Scientist: The target is the mycothiol-dependent maleylpyruvate isomerase metal-binding domain-containing protein from Nocardioides.

Target sequence: MPTLQATYLRAAHTFRAVLDRVGAADLVRPVPSCPGWTVSDVVTHVLEHHEHVLGARLAGDVTGDLMATYAAAIPDDPALAATAPYDTLELTLHAWDVARALEADLRLGEDQLTFLEVLAREAGDTLYAEEGFARLEGDAADPAGLDRQGLALLPFGRREDATA

Starting minibinder sequence: MLSPKERDRQARLAVLDKELREAFEVHYALRRELSKRPMTEENKARVEATLMEYILKARAYWAVADE

Folding the sequences together gives this model.
């Protein structure tokens, strides 16, 4: 079983790989899976969230890479470890969100798909509690024609377009 | 004990890390300043330019980190 740190780092590396594809013209692109947001808004949201959660942990001699700082703290910080599964989820989903805005096909690894599947199963209907994810309904929730990744994203309100 | 090659890599990461931190702080400070005002197209472009600088510095950092 991978550690929380390793699982978080995997998501951070996935998000980094998507950022490698972002050019200046891409920052204004609307993000279909985050209505009202541009690529700039999603990336800024990720950065601001990490700064907020890390808080005083940023006061020391730490790297400018916020995700590396987060990952390094997980093994010895129970409060951060408690939030790490949700922040891993957010990084994974926002990597997919930005990739979709870029019209790039992001393929998540088997370990990442297992993480999504387990988290969705364990959380169940709590995903849709007030201020949670939007539950897909009707045709948007239809599993027909989706591969493993498409199915893993559905509980989090994300539907892949018709792809191979 | 670090090899000479690993000491060189760490020295380069330290420089890039400082640049990355500075780029993030520029971007974040600008957004905080501008959140107090209606967002104009000119100011939106300024914010996006600082975010792109952060992204470019992060790429440079990650390329060395992954050696």
């Amino acid at each position: 079983m991978p550690t929380l740190q390793a699982t978080y780092l995997r998501a951070a590396h996935t998000f980094r790989a998507v950022l490698d594809r972002v050019g200046a013209a891409d920052l204004v692109r609307p993000v279909p899976s985050c209505p009202g947001w541009t690529v700039s808004d999603v990336v800024t949201h990720v950065l601001e969230h990490h700064e907020h959660v890390l808080g005083a942990r940023l006061a020391g001699d730490v790297t400018g890479d916020l995700m590396a700082t987060y990952a390094a703290a997980i093994p010895d910080d129970p409060a951060l470890a408690a939030t790490a599964p949700y922040d891993t989820l957010e990084l994974t989903l926002h990597a997919w969100d930005v990739a979709r805005a870029l019209e790039a096909d992001l393929r998540l690894g088997e370990d990442q798909l297992t993480f999504l599947e387990v988290l969705a199963r364990e959380a169940g209907d709590t995903l849709y509690a007030e201020e949670g994810f939007a539950r897909l309904e009707g045709d948007a929730a239809d599993p027909a024609g989706l591969d493993r990744q498409g199915l893993a994203l559905l509980p989090f309100g994300r539907r892949e377009d018709a792809t191979a | 004990m670090l090899s000479p090659k690993e000491r060189d890599r760490q020295a380069r990461l330290a420089v890039l890390d400082k640049e990355l931190r500075e780029a993030f702080e520029v971007h974040y400070a600008l957004r905080r300043e501008l959140s107090k005002r209606p967002m104009t197209e000119e100011n939106k472009a300024r914010v996006e330019a600082t975010l792109m600088e952060y992204i470019l510095k992060a790429r440079a950092y990650w390329a060395v980190a992954d050696e």

Colleague: Every structure and outcome here is a computed prediction, not a laboratory measurement.

Scientist: With the starting binder as the template, what does L51G do?

Colleague: It is predicted to weaken binding greatly. Leu51, on the binder's second helix, nestles against target Leu27, Ser40 and Val43. Glycine removes that side chain and may loosen the helix, and the mutant has no reliable placement on the target.

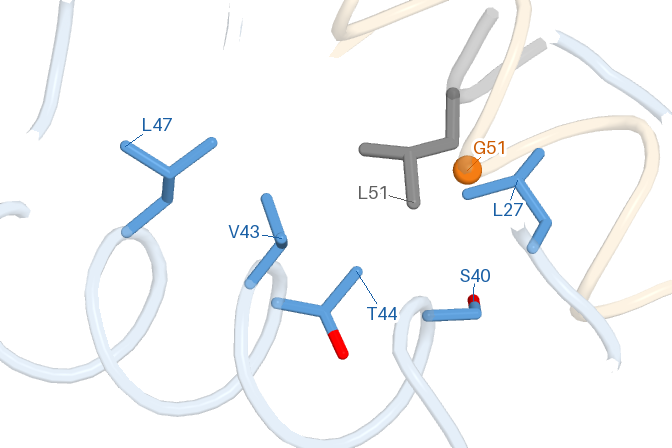
L51G near target Leu27, Ser40 and Val43, with the old side chain in gray, the new residue in orange and target residues in blue. The close-ups each come from a single predicted structure, whose polar contacts are dashed; the description keeps to bonds found in a majority of the models.

Scientist: What about D17H/R59K?

Colleague: Predicted binding is weaker. On the binder's first helix, Asp17 hydrogen-bonds to target Thr63 and the Gly64 backbone, whereas histidine rests against target Val62. On the second, Arg59 bonds to the backbone of target Leu19, Asp20 and Val22, and lysine misses Leu19. This mutant alone cannot separate the two effects.

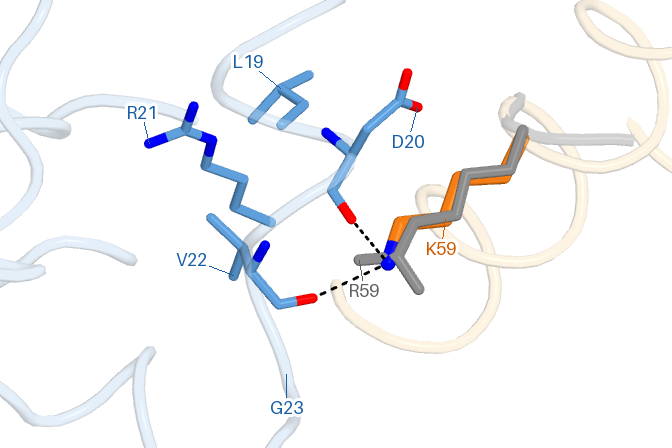
The R59K edit beside target Leu19, Asp20 and Val22.

Scientist: And R59D/W62K?

Colleague: Predicted affinity is far lower, and the bound arrangement is uncertain. Aspartate cannot donate binder Arg59's hydrogen bonds and may repel target Asp20. Binder Trp62 lies against target Arg16, where lysine could also meet a like charge. Either edit could be responsible.

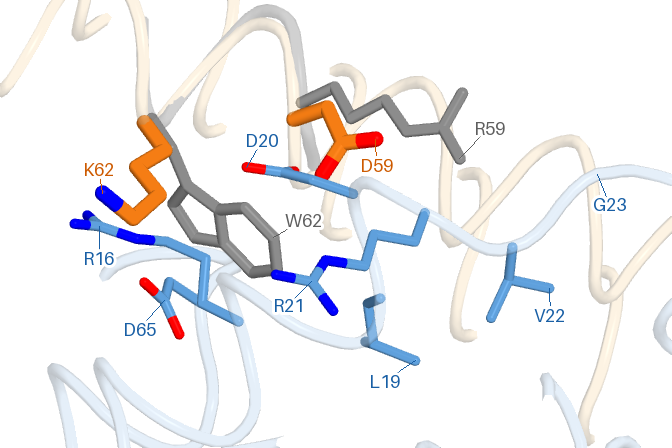
R59D/W62K laid onto the template's pose, near target Arg16, Leu19, Asp20 and Val22.

Scientist: How does R59Y fare?

Colleague: Predicted binding is much weaker, again without a trustworthy pose. A rigid ring with one hydroxyl probably cannot replace a flexible, positive side chain among the target's backbone carbonyls.

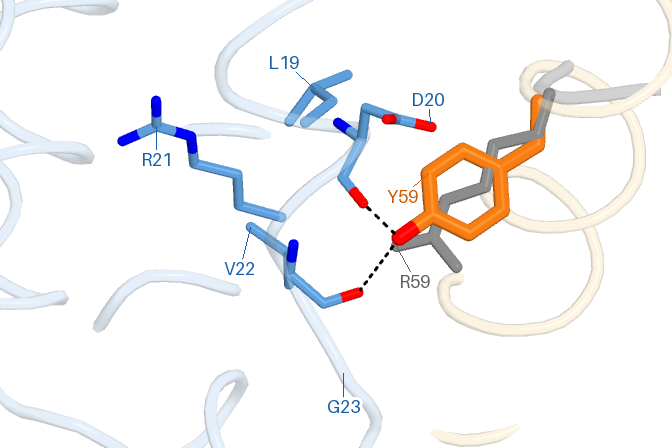
R59Y beside target Leu19, Asp20 and Val22.

Scientist: And R59K by itself?

Colleague: Predicted affinity is about the same, so the template stays. Lysine keeps the positive charge and the backbone bonds to target Asp20 and Val22, which apparently suffice. That points to D17H, alone or in combination, as the liability in the earlier pair.

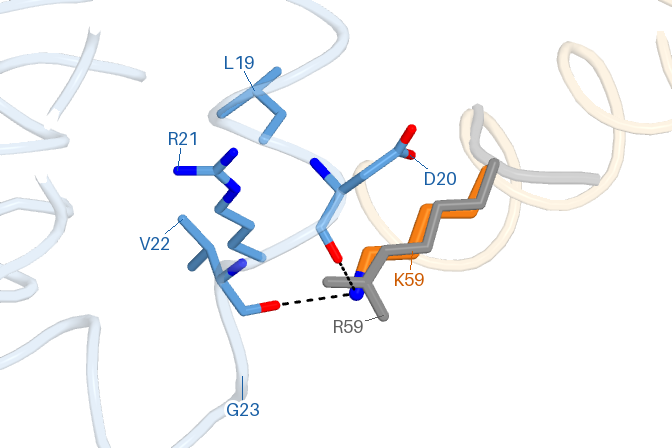
R59K with target Leu19, Asp20 and Val22.

Scientist: What happens with M52Y/D66Q?

Colleague: Predicted binding hardly changes. On the binder's second helix, tyrosine covers target Gly23, Ala24 and Leu27 as methionine does, while glutamine gives up Asp66's salt bridge to target Arg16. Binder Arg59 gains a bridge to target Asp20, which may compensate.

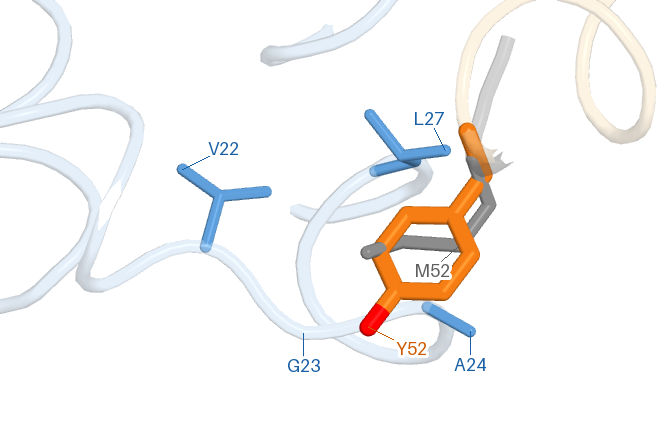
The M52Y edit beside target Gly23, Ala24 and Leu27.

Scientist: What does D17L do?

Colleague: It leaves predicted affinity essentially unchanged. Leucine loses the hydrogen bonds to target Thr63 and Gly64 and only grazes Val62, while binder Arg31 and Tyr54 gain contacts with target Glu51 and Gly64, respectively. Aspartate's bonds look dispensable, so their loss alone does not explain D17H/R59K.

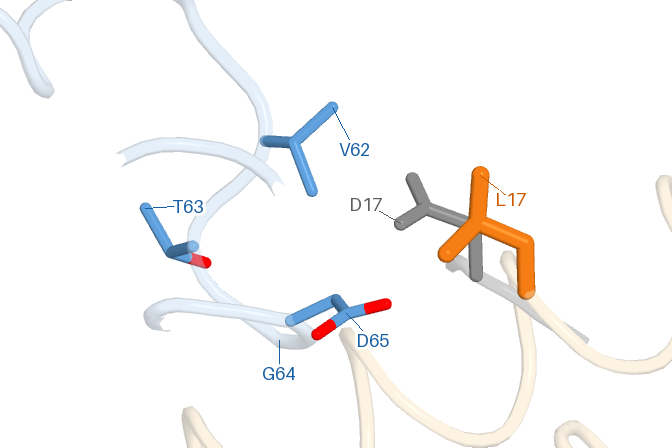
D17L beside target Val62, Thr63 and Gly64.

Scientist: How about L51Q?

Colleague: Predicted binding is far weaker. Glutamine hydrogen-bonds to target Ser40 and Thr44 and still touches Val43, but loses leucine's contact with Leu27. This partly greasy patch seems to prefer a nonpolar partner, and the new bonds may not repay the cost of stripping water from an amide.

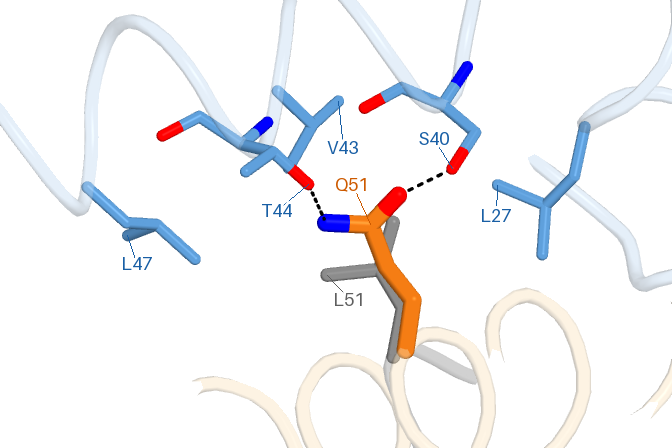
L51Q among target Leu27, Ser40, Val43 and Thr44.

Scientist: And L20K?

Colleague: That is predicted to weaken binding. Leu20, on the binder's first helix, lies over target loop residues Gly64 and Asp65. Lysine merely brushes Asp65, and binder Asp17 loses hold of target Thr63. An opposite charge nearby apparently does not make up for the lost packing.

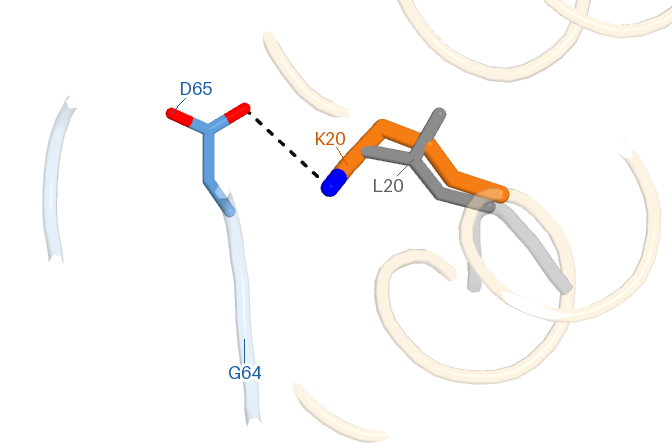
L20K next to target Gly64 and Asp65.

Scientist: What about its neighbor, R21Q?

Colleague: Predicted binding stays about level. Binder Arg21 hydrogen-bonds to the backbone of target Val62 and leans on Gly64, while glutamine scarcely reaches either. Those contacts seem to contribute little.

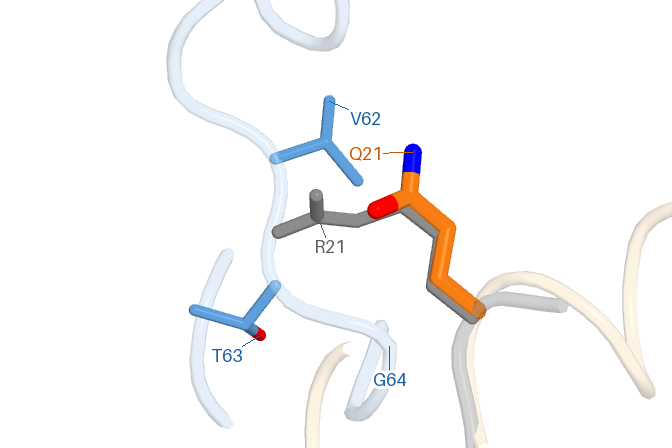
R21Q beside target Val62, Thr63 and Gly64.

Scientist: What comes of Y54A?

Colleague: Predicted affinity is lower. Tyr54, on the binder's second helix, sits against target Leu47, and alanine makes no lasting contact with the target. Removing the ring probably leaves that hydrophobic surface less covered.

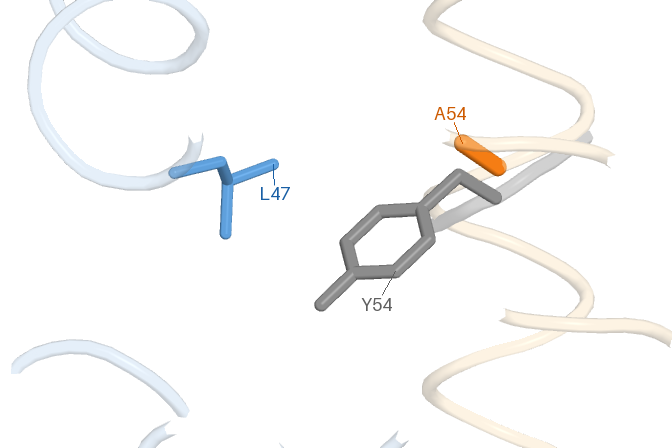
Y54A opposite target Leu47.

Scientist: And L20S/Y54R?

Colleague: Predicted binding is comparable to that of the template, still the starting design. Serine gives up most of leucine's contact with the target loop. Arginine keeps the packing against target Leu47 and adds a salt bridge to Glu51, as does binder Arg31. A gain may offset a loss, but neither edit appears alone.

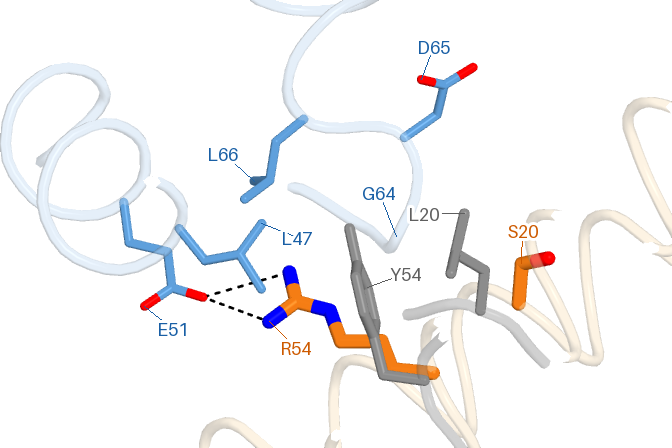
L20S/Y54R with target Leu47, Glu51, Gly64 and Asp65.

Scientist: What does E48D do in the binder?

Colleague: It is predicted to strengthen binding, and this mutant becomes the template. Glutamate at this second-helix position rests against target Leu27, whereas the shorter aspartate hydrogen-bonds to target Ser40, plausibly a better setting for a carboxylate. Salt bridges also appear from binder Lys44 to target Asp41 and from binder Arg31 to target Glu51.

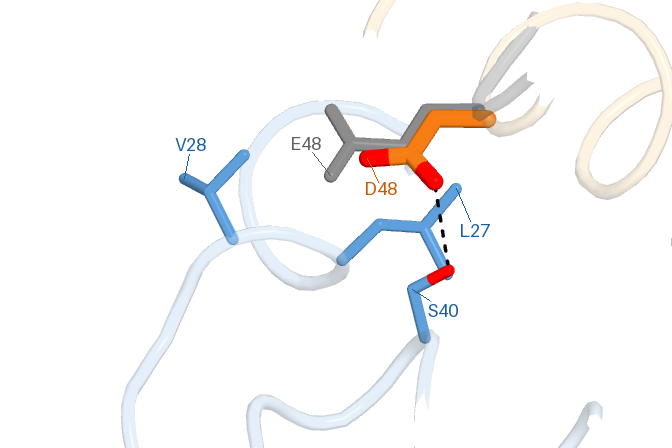
E48D near target Leu27, Val28 and Ser40.

Scientist: How does M1G compare with that template?

Colleague: Predicted affinity is much the same, so the edit is not kept. Neither methionine nor glycine at the binder's amino terminus stays in contact with the target.

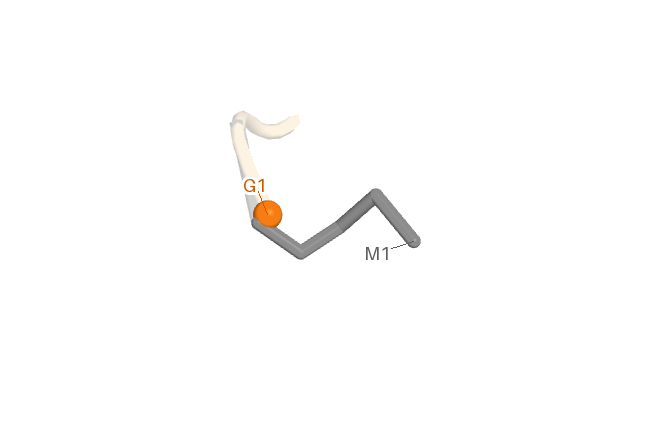
M1G, with no target residue close enough to be drawn.

Scientist: And M1G/R31Y?

Colleague: Predicted binding is stronger, and both edits enter the template. Since M1G alone is neutral, R31Y is the likely cause. Arg31, on the binder's first helix, packs against target Thr44 and Glu48 and forms salt bridges with Glu48 and Glu51. Tyrosine keeps the packing without the bridges, so a ring may cover this surface better. New hydrogen bonds from binder Lys44 to target Ser40 and binder Tyr61 to target Thr63 may also help.

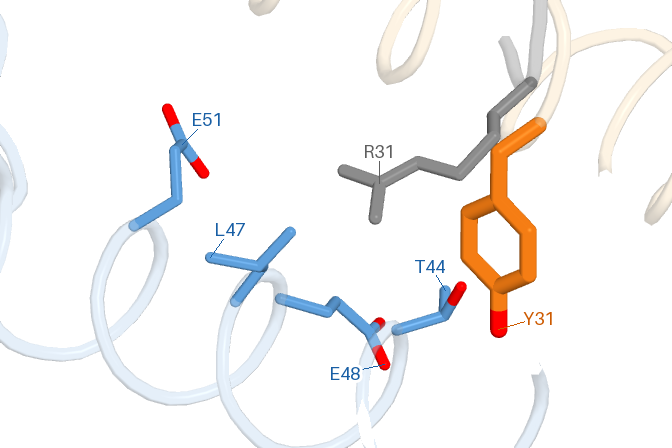
The R31Y edit beside target Thr44, Glu48 and Glu51.

Scientist: What about Y28M?

Colleague: Predicted affinity is higher, making this the template. Methionine keeps binder Tyr28's contact with target Glu48 but drops its packing and hydrogen bond with Glu51. Binder Arg32 now forms a salt bridge with that Glu51, and binder Phe24 settles against target Leu47. The slimmer side chain may give its first-helix neighbors room to engage.

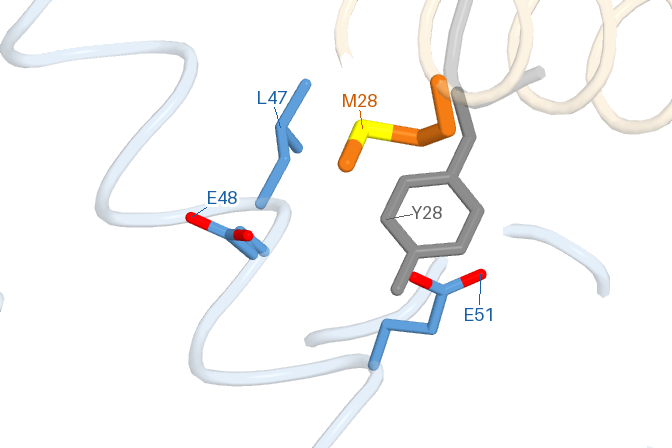
Y28M near target Leu47, Glu48 and Glu51.

Scientist: And M28G/L51F?

Colleague: The pair is predicted to weaken binding sharply. Glycine nearly loses binder Met28's contact with target Glu48 and may destabilize the helix. Phenylalanine reaches target Leu27 and Leu47 as well as Ser40 and Val43, which leucine touches here, but it could crowd the site. The contacts do not settle which edit is at fault.

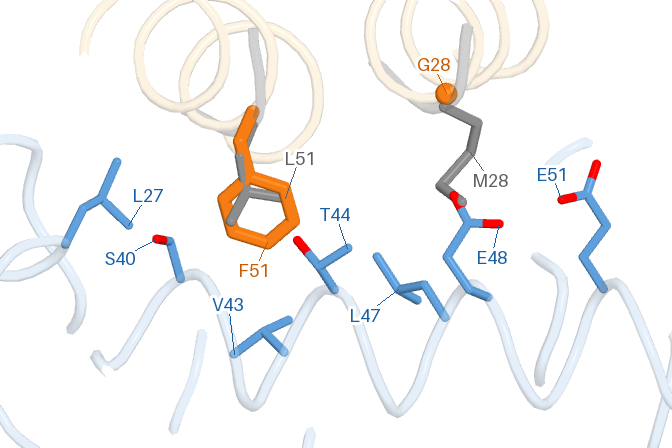
M28G/L51F with target Leu27, Ser40, Val43, Leu47 and Glu48.

Scientist: Which design ranks best overall?

Colleague: The one carrying M1G/Y28M/R31Y/E48D. Its predicted binding is far stronger than the starting design's, and its interface is modelled with confidence.

Final sequence: GLSPKERDRQARLAVLDKELREAFEVHMALYRELSKRPMTEENKARVDATLMEYILKARAYWAVADE

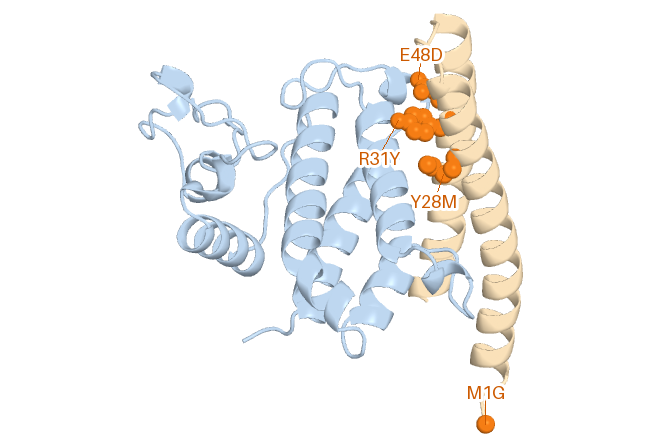
The whole final complex, with the target in pale blue, the binder in pale orange and side chains that differ from the start as orange spheres.

Scientist: So what does this target want from a binder?

Colleague: On the binder's second helix, the predictions favor leucine at 51 against target Ser40 and Val43, and arginine or lysine at 59 to bond with the target backbone around Asp20 and Val22. They also favor aspartate at 48 for target Ser40, and a side chain at 54 long enough to cover target Leu47.

On the first helix, they favor methionine at 28 and tyrosine at 31 over target Glu48 and Thr44, and leucine rather than lysine at 20 against the target loop. Binder Arg32 and Lys44 supply salt bridges to target Glu51 and Asp41, while the polar contacts of binder Asp17, Arg21 and Asp66 appear more negotiable.

At binder positions, the predictions argue against glycine or glutamine at 51, tyrosine at 59 and alanine at 54, and against the pairs D17H/R59K, R59D/W62K and M28G/L51F.